TsaE is a bacterial protein that helps make threonylcarbamoyladenosine, a modified nucleoside of tRNA. The site considered here is a patch of β-strands bordered by a helix and loops, where nonpolar side chains lie among charged ones. The binder is a nanobody, and both chains are numbered sequentially rather than by an antibody scheme.

Target sequence: MGVQEQIVYIKNEHDTEEFGMKLASSLEPGDIVALIGDLGTGKTTLTKYIAKGLGVTENIDSPTFNIVKEHKSGIIPLFHFDVYRLSSGDELLDIGADEYFYSDGVCIIEWADIVADVVPEKAKVILIEYGEKQGERIYRCIF

Starting nanobody: QVQLQESGGGLVQPGGSLRLSCAASGTDSDLLNMGWYRQAPGKERELVASILLGKKKVYAESVEGRFTISRDNVKNTLYLQMNSLKPEDTAMYYCRDFSTGSWGQGTQVTVSS

The predicted pose of the binder on its target:
């Protein structure tokens, strides 16, 4: 059906938490969230609060070295990707990422545009932009 | 550092078709995350079609089934095929590159009998 963009203005980390918790409540098994934004825009901070909303109890840090980290303590398995160091989607498929994408878990992909060619079409996309003031962000959500 | 130029607008009768083009130039354009917006007189600019991650296509309810967004990476051009045009589609149409925040200058579409 027709889907409009949702623009969310983030003034501080509390707003990120509120958004992340709300998004988590709407996620279903098999969902993929693609985060697109420059270094330092807060992709991992948003992931932390989505994970909190899913009931994940361990600390959330970017898996830059391991590419993917599994979090199974919450109500739905969470697969957290950081693809910043990859050159293409082929490298992501080489580690078996399609098994995560088509699983009953939730995937959160930081830097998803680097691997756009292998991200499933069903992915929910959040474009994270800098806002006017320091510390502010704009989330452009097109689901 | 991306520059966007729309073309293909014009005057068309209700029920007609137009194909809009948005030519992208610049060092880092990949057309992965692009949108078409429109702005009618006295109204706010609204998103009518988008392509995300090069493949996911999302349409406003008012144009779904009538408009089709597509891209041609060889020509570095985004398209909007508009069919079954209605007077309510009259607007200035803009393309946007979501990755850079860049806008084109716009192309006018007028649907009038």
């Amino acid at each position: 059906m027709g889907v409009q963009e949702q623009i969310v203005y983030i003034k501080n980390e509390h707003d990120t938490e509120e958004f992340g918790m709300k998004l988590a409540s709407s996620l279903e098994p098999g969902d993929i969230v693609a985060l697109i934004g420059d270094l330092g825009t807060g992709k991992t901070t948003l992931t932390k609060y989505i994970a909190k909303g899913l009931g994940v109890t361990e600390n959330i840090d970017s898996p830059t070295f391991n590419i993917v980290k599994e979090h199974k303590s919450g109500i739905i398995p969470l697969f957290h990707f950081d693809v910043y160091r990859l050159s293409s989607g082929d490298e992501l498929l080489d580690i078996g990422a399609d098994e995560y994408f088509y699983s009953d878990g939730v995937c959160i992909i930081e830097w998803a545009d680097i691997v756009a060619d292998v991200v499933p079409e069903k992915a929910k996309v959040i474009l994270i932009e800098y806002g006017e003031k320091q510390g502010e962000r704009i989330y452009r959500c097109i689901f | 550092q991306v520059q966007l130029q729309e073309s293909g607008g014009g005057l068309v009768q209700p029920g007609g078709s137009l194909r809009l083009s948005c030519a992208a130039s610049g060092t880092d354009s990949d057309l992965l995350n692009m949108g078409w917006y429109r702005q009618a007189p006295g109204k706010e600019r609204e998103l009518v079609a988008s392509i995300l991650l090069g493949k996911k296509k999302v349409y406003a309810e008012s144009v779904e089934g009538r408009f089709t967004i597509s891209r041609d990476n060889v020509k570095n051009t985004l398209y909007l095929q508009m069919n079954s045009l209605k007077p309510e589609d009259t607007a200035m149409y803009y393309c946007r590159d979501f990755s850079t925040g860049s806008w084109g200058q716009g192309t006018q579409v007028t649907v009038s009998s």

All structures and changes in binding described here are computational predictions, not observations. Each variant is built on and compared with the incumbent, the best design so far, which is initially the starting nanobody.

## Variant 1: position 56

With asparagine in place of Lys56 in CDR2, the nanobody is expected to be a weaker binder. The lysine hydrogen-bonds to the backbone of the target's Ala123, whereas the shorter, neutral amide bonds to that of Glu121. The new bond seems an incomplete substitute.

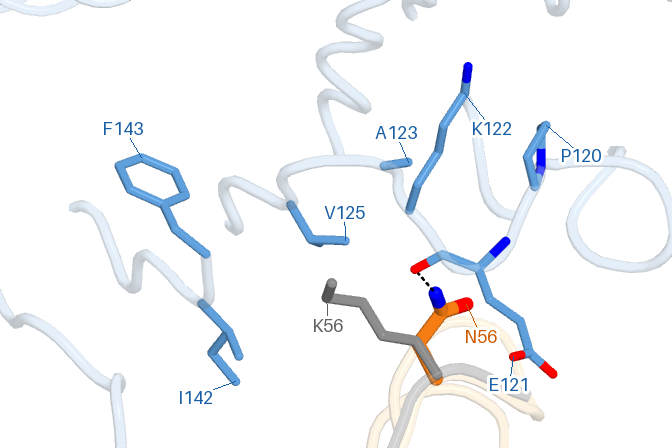
Asparagine in place of Lys56 near target Glu121 and Ala123, with the old side chain gray, the new one orange and target residues blue. Each close-up shows one of several predicted models, with close polar atoms joined by dashes; the description keeps to bonds found in a majority of the models.

## Variant 2: positions 53, 56, 58 and 96

Methionine in place of Leu53, arginine in place of Lys56, proline in place of Val58 and lysine in place of Arg96 give an expected weaker binder. Arg56 adds a hydrogen bond to the target's Phe143 backbone, and Lys96 a salt bridge to its Glu129. However, Met53 loses the target's Asp113 and Val125, and Pro58 its Ile142. Lost packing may outweigh the polar gains.

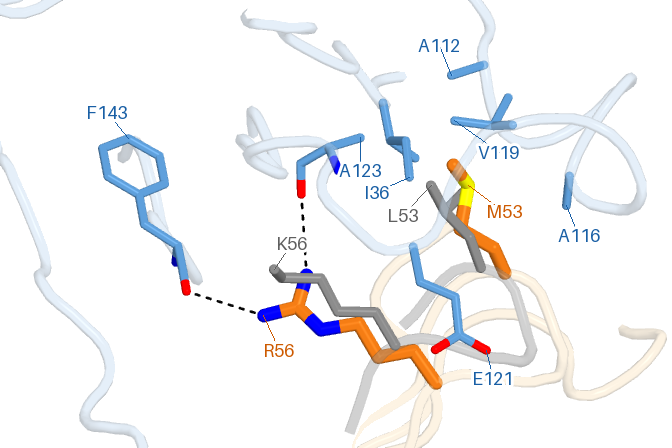
Methionine in place of Leu53 and arginine in place of Lys56, with target Ile36, Ala116, Ala123 and Phe143.

## Variant 3: positions 53 and 101

This variant has glycine in place of Leu53 and glutamine in place of Gly101, and is expected to bind more weakly. Leucine lies against the target's Ile36, Ala112, Asp113, Ala116, Val119 and Val125, a surface that glycine only grazes. In CDR3, Gln101 gains contact with the target's Glu129 and hydrogen-bonds to its Tyr130 backbone. The binder's Asn33 also bonds to target Asp113, but these gains apparently fall short.

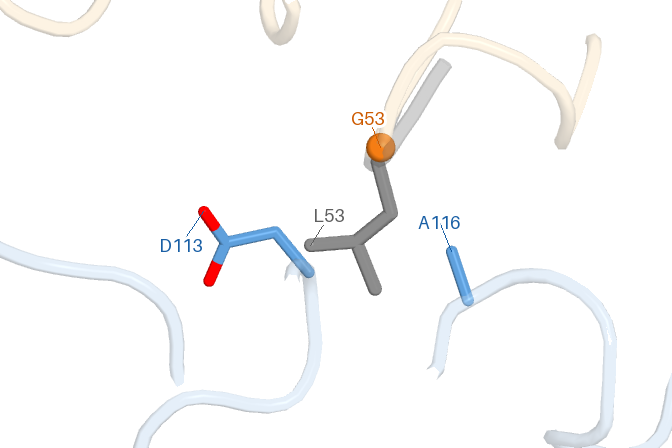
Glycine in place of Leu53 beside target Asp113 and Ala116, with the old binder laid onto the new pose.

## Variant 4: position 33

A weaker binder is expected from aspartate in place of Asn33 in CDR1. Asparagine rests against the target's Leu127. Aspartate, similar in shape, loses that contact and brings a negative charge near the target's Asp113, making repulsion a likely cause.

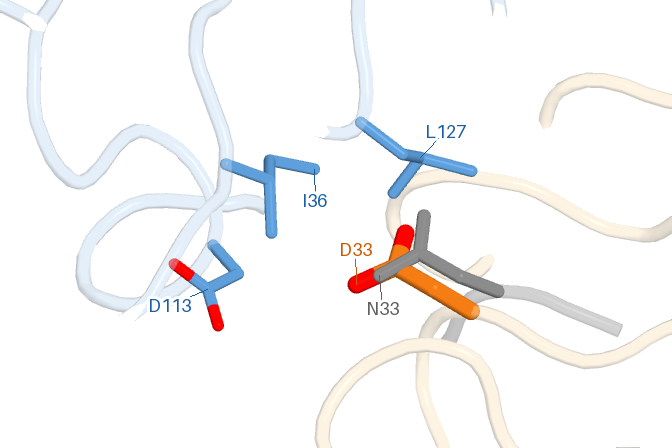
Aspartate in place of Asn33, with target Ile36, Asp113 and Leu127.

## Variant 5: positions 56 and 98

Valine in place of Lys56, together with methionine in place of Phe98, is expected to make a much weaker binder. No reliable pose emerges. Valine cannot make the lysine's hydrogen bond, and methionine lacks the ring that covers the target's Leu127, Arg140 and Ile142. Either change could be responsible.

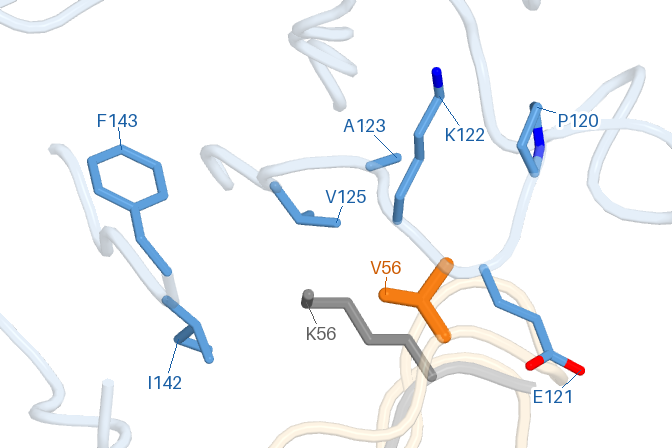
Valine in place of Lys56, with target Glu121, Ala123 and Val125.

## Variant 6: positions 53 and 56

Given glycine in place of Leu53 and methionine in place of Lys56, the nanobody is expected to be a far weaker binder. Met56 gives up the backbone hydrogen bond and settles on the target's Ala116 and Val119, part of the surface leucine vacates. The binder's Asn33 again bonds to target Asp113, while its Leu32 loses contact. This repacking appears insufficient by itself.

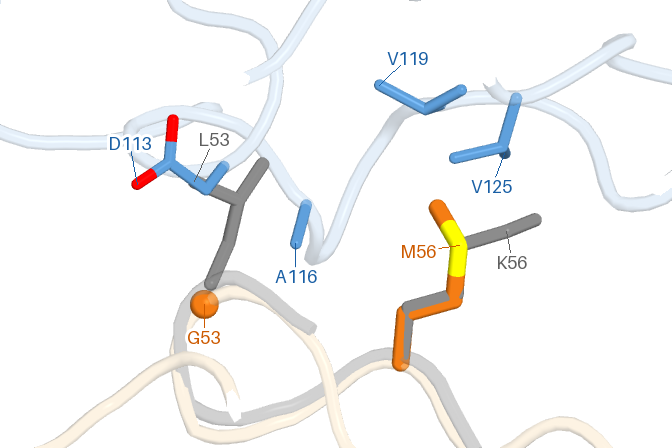
Glycine in place of Leu53 and methionine in place of Lys56 near target Ala116 and Val119, with the old binder laid onto the new pose.

## Variant 7: positions 50, 58, 96 and 98

The mutations are glycine in place of Ser50, isoleucine in place of Val58, lysine in place of Arg96 and glycine in place of Phe98. A much weaker binder is expected. Ser50 had little contact to lose, Ile58 keeps valine's partners, and Lys96 pairs with the target's Glu129. Removing the ring at 98 leaves almost no packing there and is the likeliest cause, though it is not isolated.

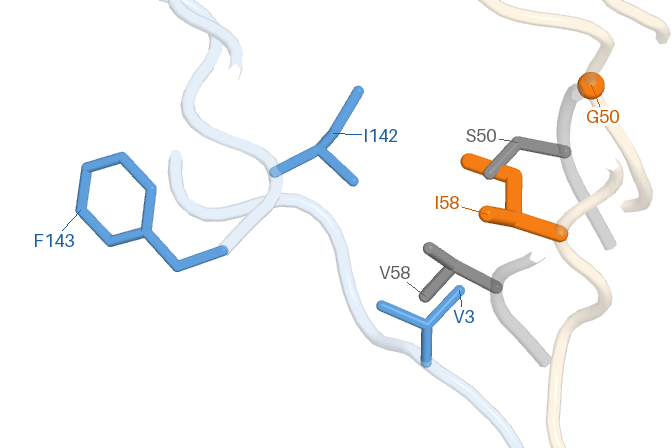
Isoleucine in place of Val58 and glycine in place of Ser50, with target Val3 and Ile142.

## Variant 8: positions 58 and 98

With proline in place of Val58 and isoleucine in place of Phe98, expected binding is far weaker. The complex cannot be modelled with confidence. Proline may distort the strand beside the binder's Tyr59, whose backbone pairs with target Val3, and isoleucine may be a poor stand-in for a flat ring.

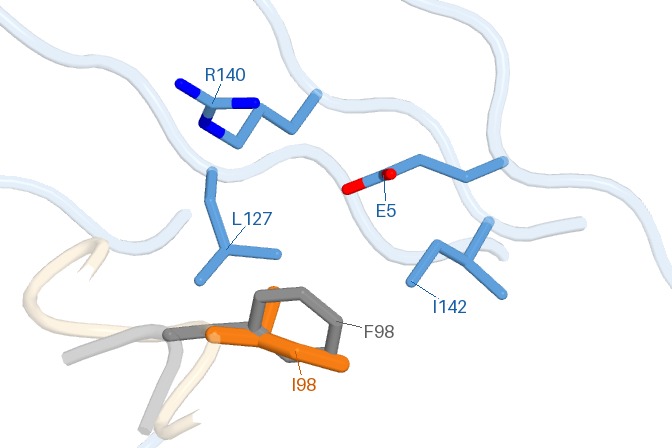
Isoleucine in place of Phe98, with target Leu127, Arg140 and Ile142.

## Variant 9: position 53

Valine in place of Leu53 yields what is expected to be a much weaker binder. No dependable pose is found. Shortness alone is an unlikely explanation, since glycine permits a pose. Valine branches next to the backbone, and may neither reach the leucine's partners nor allow the loop to resettle.

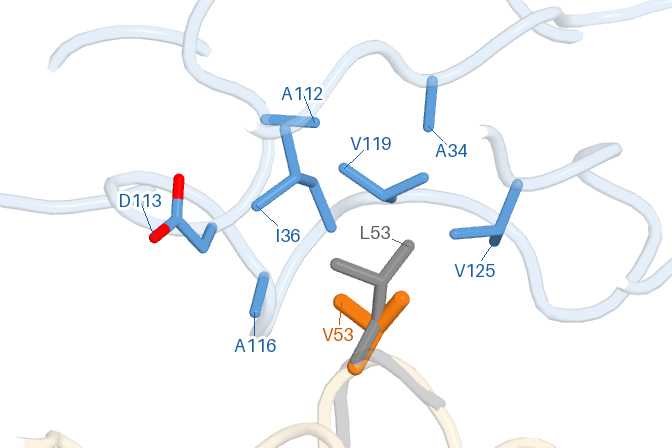
Valine in place of Leu53 near target Ile36, Ala116 and Val119, with the variant laid onto the earlier design's pose.

## Variant 10: positions 32 and 59

Phenylalanine in place of both Leu32 and Tyr59 is expected to weaken binding greatly. The pose becomes uncertain. Leu32 sits against the target's Ala116, where a ring might be crowded, while Tyr59 bonds through backbone atoms that phenylalanine retains. The contacts do not settle the cause.

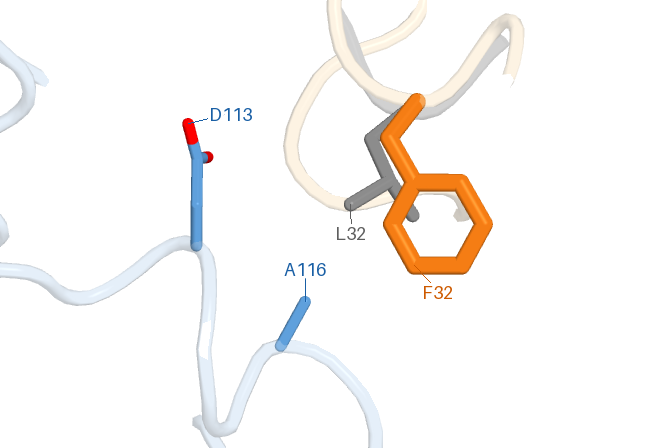
Phenylalanine in place of Leu32, with target Asp113 and Ala116.

## Variant 11: positions 53, 55, 58 and 59

Here CDR2 has isoleucine in place of Leu53, asparagine in place of Lys55, phenylalanine in place of Val58 and aspartate in place of Tyr59. It is expected to be a far weaker binder, and has no trustworthy pose. Isoleucine branches as valine does, and asparagine probably cannot match lysine's hydrogen bonds to the backbone of target Ala116, Asp117 and Val119. No one mutation can be singled out.

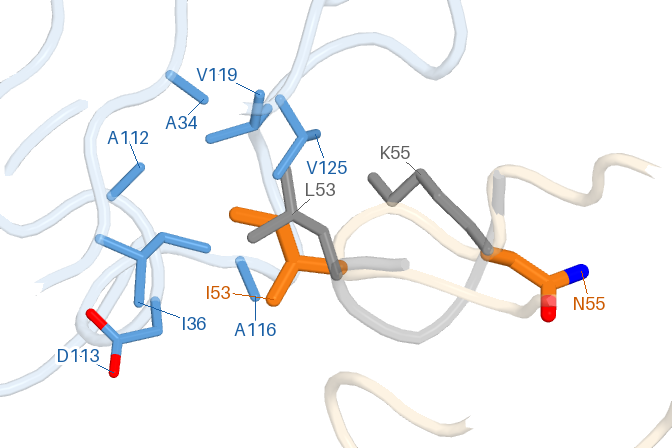
Isoleucine in place of Leu53 and asparagine in place of Lys55 near target Ile36, Ala116 and Val119, with the variant laid onto the earlier design's pose.

## Variant 12: positions 53, 56, 99 and 101

Glycine in place of Leu53, methionine in place of Lys56, aspartate in place of Ser99 and glutamine in place of Gly101 give an expected stronger binder. All four are carried forward in a new incumbent.

Met56 takes over the target's Ala116 and Val119 from leucine, and Gln101 engages its Glu129 and Tyr130. The binder's Asn33 bonds to target Asp113, and framework Leu47 reaches target Ile142. Since the partial combinations in variants 3 and 6 fared poorly, the mutations seem to depend on one another. Asp99, like the serine, makes no lasting contact, so its role is unexplained.

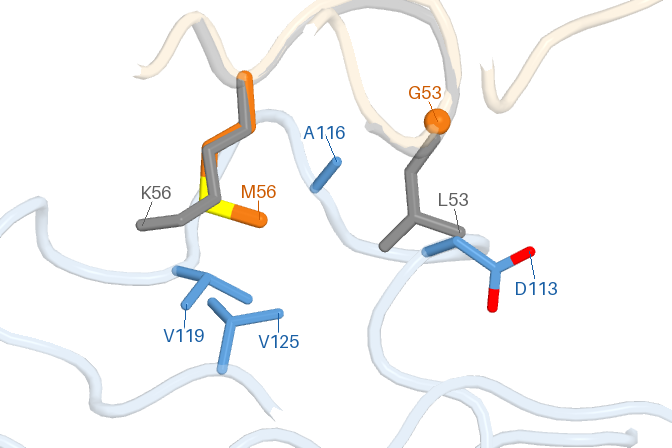
Glycine in place of Leu53 and methionine in place of Lys56 near target Asp113, Ala116 and Val119, with the old binder laid onto the new pose.

## Variant 13: position 58

With threonine in place of Val58, the nanobody is expected to be a stronger binder, and it becomes the incumbent. Threonine keeps contact with the target's Ile142 but leaves its Val3, and some contacts elsewhere disappear. A hydroxyl may suit this location, but the contacts do not explain the gain.

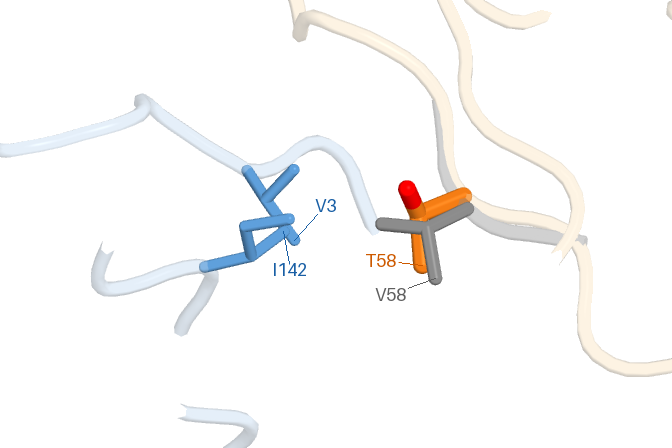
Threonine in place of Val58, with target Val3 and Ile142.

## Variant 14: positions 29, 30, 53 and 99

Phenylalanine in place of Ser29, asparagine in place of Asp30, leucine in place of Gly53 and serine in place of Asp99 are expected to make a much weaker binder. Of these positions, only 53 touches the target steadily. Leucine recovers most of its old contacts, but the pose shifts, breaking hydrogen bonds from the binder's Asn33 and Tyr37 to target Asp113 and Glu5, respectively. Leucine may now compete with Met56 for space, although the other mutations could contribute.

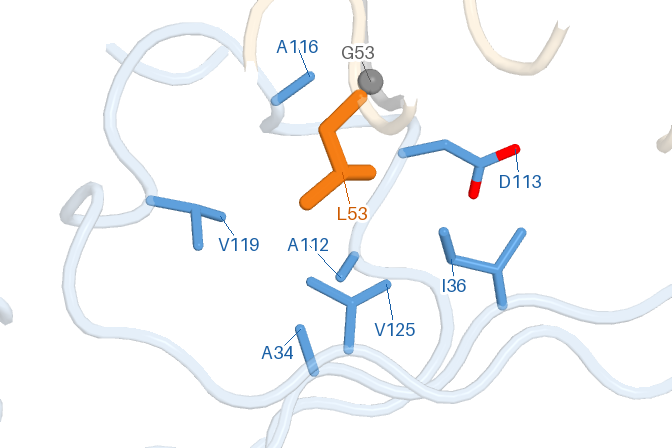
Leucine in place of Gly53 near target Ile36, Asp113 and Ala116, with the old binder laid onto the new pose.

## Variant 15: position 59

Arginine in place of Tyr59 makes for a far weaker expected binder. The backbone bond to target Val3 survives, and arginine adds a salt bridge to target Glu121, while the binder's Glu61 loses touch with target Gly2. These changes hardly explain so large a drop; tyrosine may help support the nanobody's own structure.

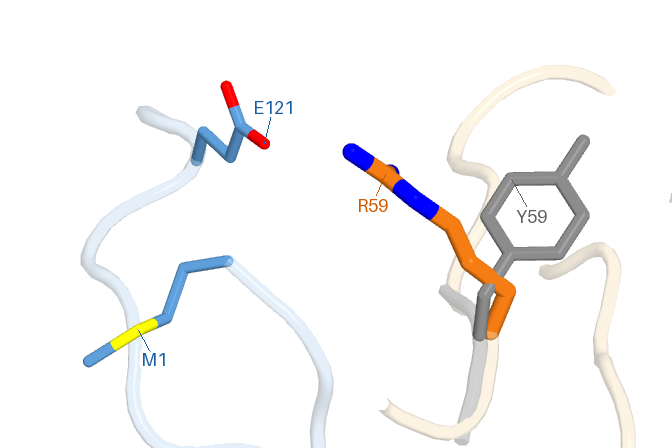
Arginine in place of Tyr59, with target Met1 and Glu121.

## Variant 16: positions 52 and 98

Carrying phenylalanine in place of Leu52 and tyrosine in place of Phe98, this variant is expected to be a stronger binder and takes over as incumbent. Phe52 keeps leucine's contacts with the target's Ile36 and Leu127 and extends to its Val125 and Ile142. Tyr98 preserves ring packing on target Leu127 and Arg140. Broader nonpolar coverage at 52 is a plausible reason, though neither mutation is tested alone.

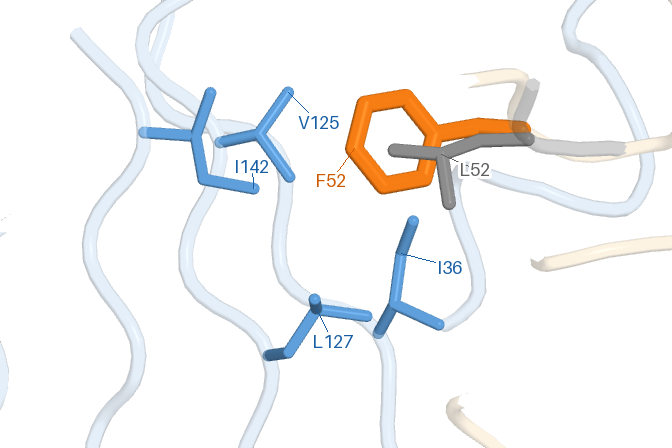
Phenylalanine in place of Leu52, with target Ile36, Val125, Leu127 and Ile142.

## Variant 17: positions 58 and 96

With valine in place of Thr58 and serine in place of Arg96, expected binding is about the same, and the incumbent stays. Valine touches the target's Val3 just as threonine now does. Serine gives up a salt bridge to target Glu129 but also removes a positive charge near target Arg140, so the effects may cancel.

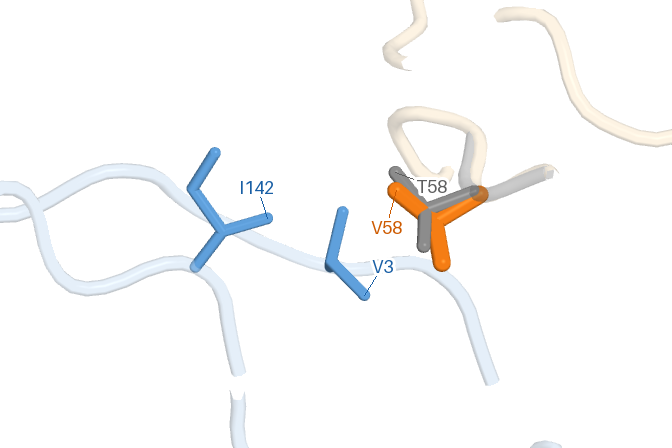
Valine in place of Thr58, with target Val3 and Ile142.

## The design and its target

Variant 16 is the best overall, with a confidently modelled interface, and is expected to be a far stronger binder than the starting nanobody. It has acquired Phe52, Gly53, Met56, Thr58, Tyr98, Asp99 and Gln101.

Final nanobody: QVQLQESGGGLVQPGGSLRLSCAASGTDSDLLNMGWYRQAPGKERELVASIFGGKMKTYAESVEGRFTISRDNVKNTLYLQMNSLKPEDTAMYYCRDYDTQSWGQGTQVTVSS

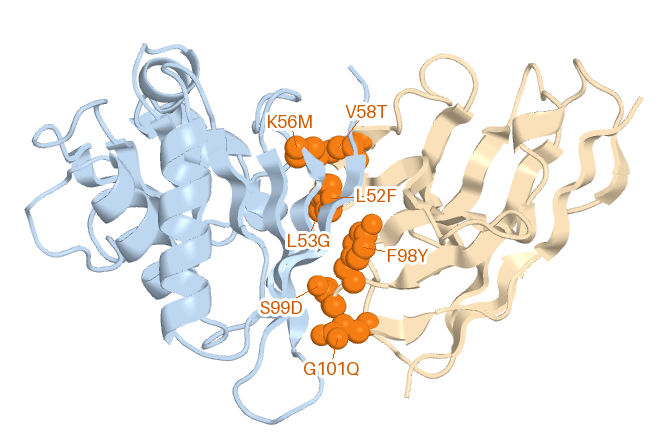
The final complex, with the target pale blue, the binder pale orange and side chains that differ from the start as orange spheres.

The predictions favor a nonpolar center, with a broad side chain such as phenylalanine at binder position 52 covering the target's Ile36, Val125, Leu127 and Ile142. Beside it, they favor an aromatic ring at 98 against the target's Leu127 and Arg140. Glycine at 53 and methionine at 56 are favored only as a set with Asp99 and Gln101.

Around this center, the favored binder keeps neutral hydrogen-bonding groups: Asn33 facing target Asp113, Tyr37 facing target Glu5 and Gln101 facing the target's Tyr130 backbone. It also keeps Tyr59, backbone-paired with target Val3, and a small residue, preferably threonine, at 58. Arg96 appears less important.

The predictions argue against aspartate at 33, valine at 53 and arginine at 59, and, on evidence from combined mutations, against proline at 58 or losing the ring at 98. An added salt bridge is not in itself a sign of stronger predicted binding to this target.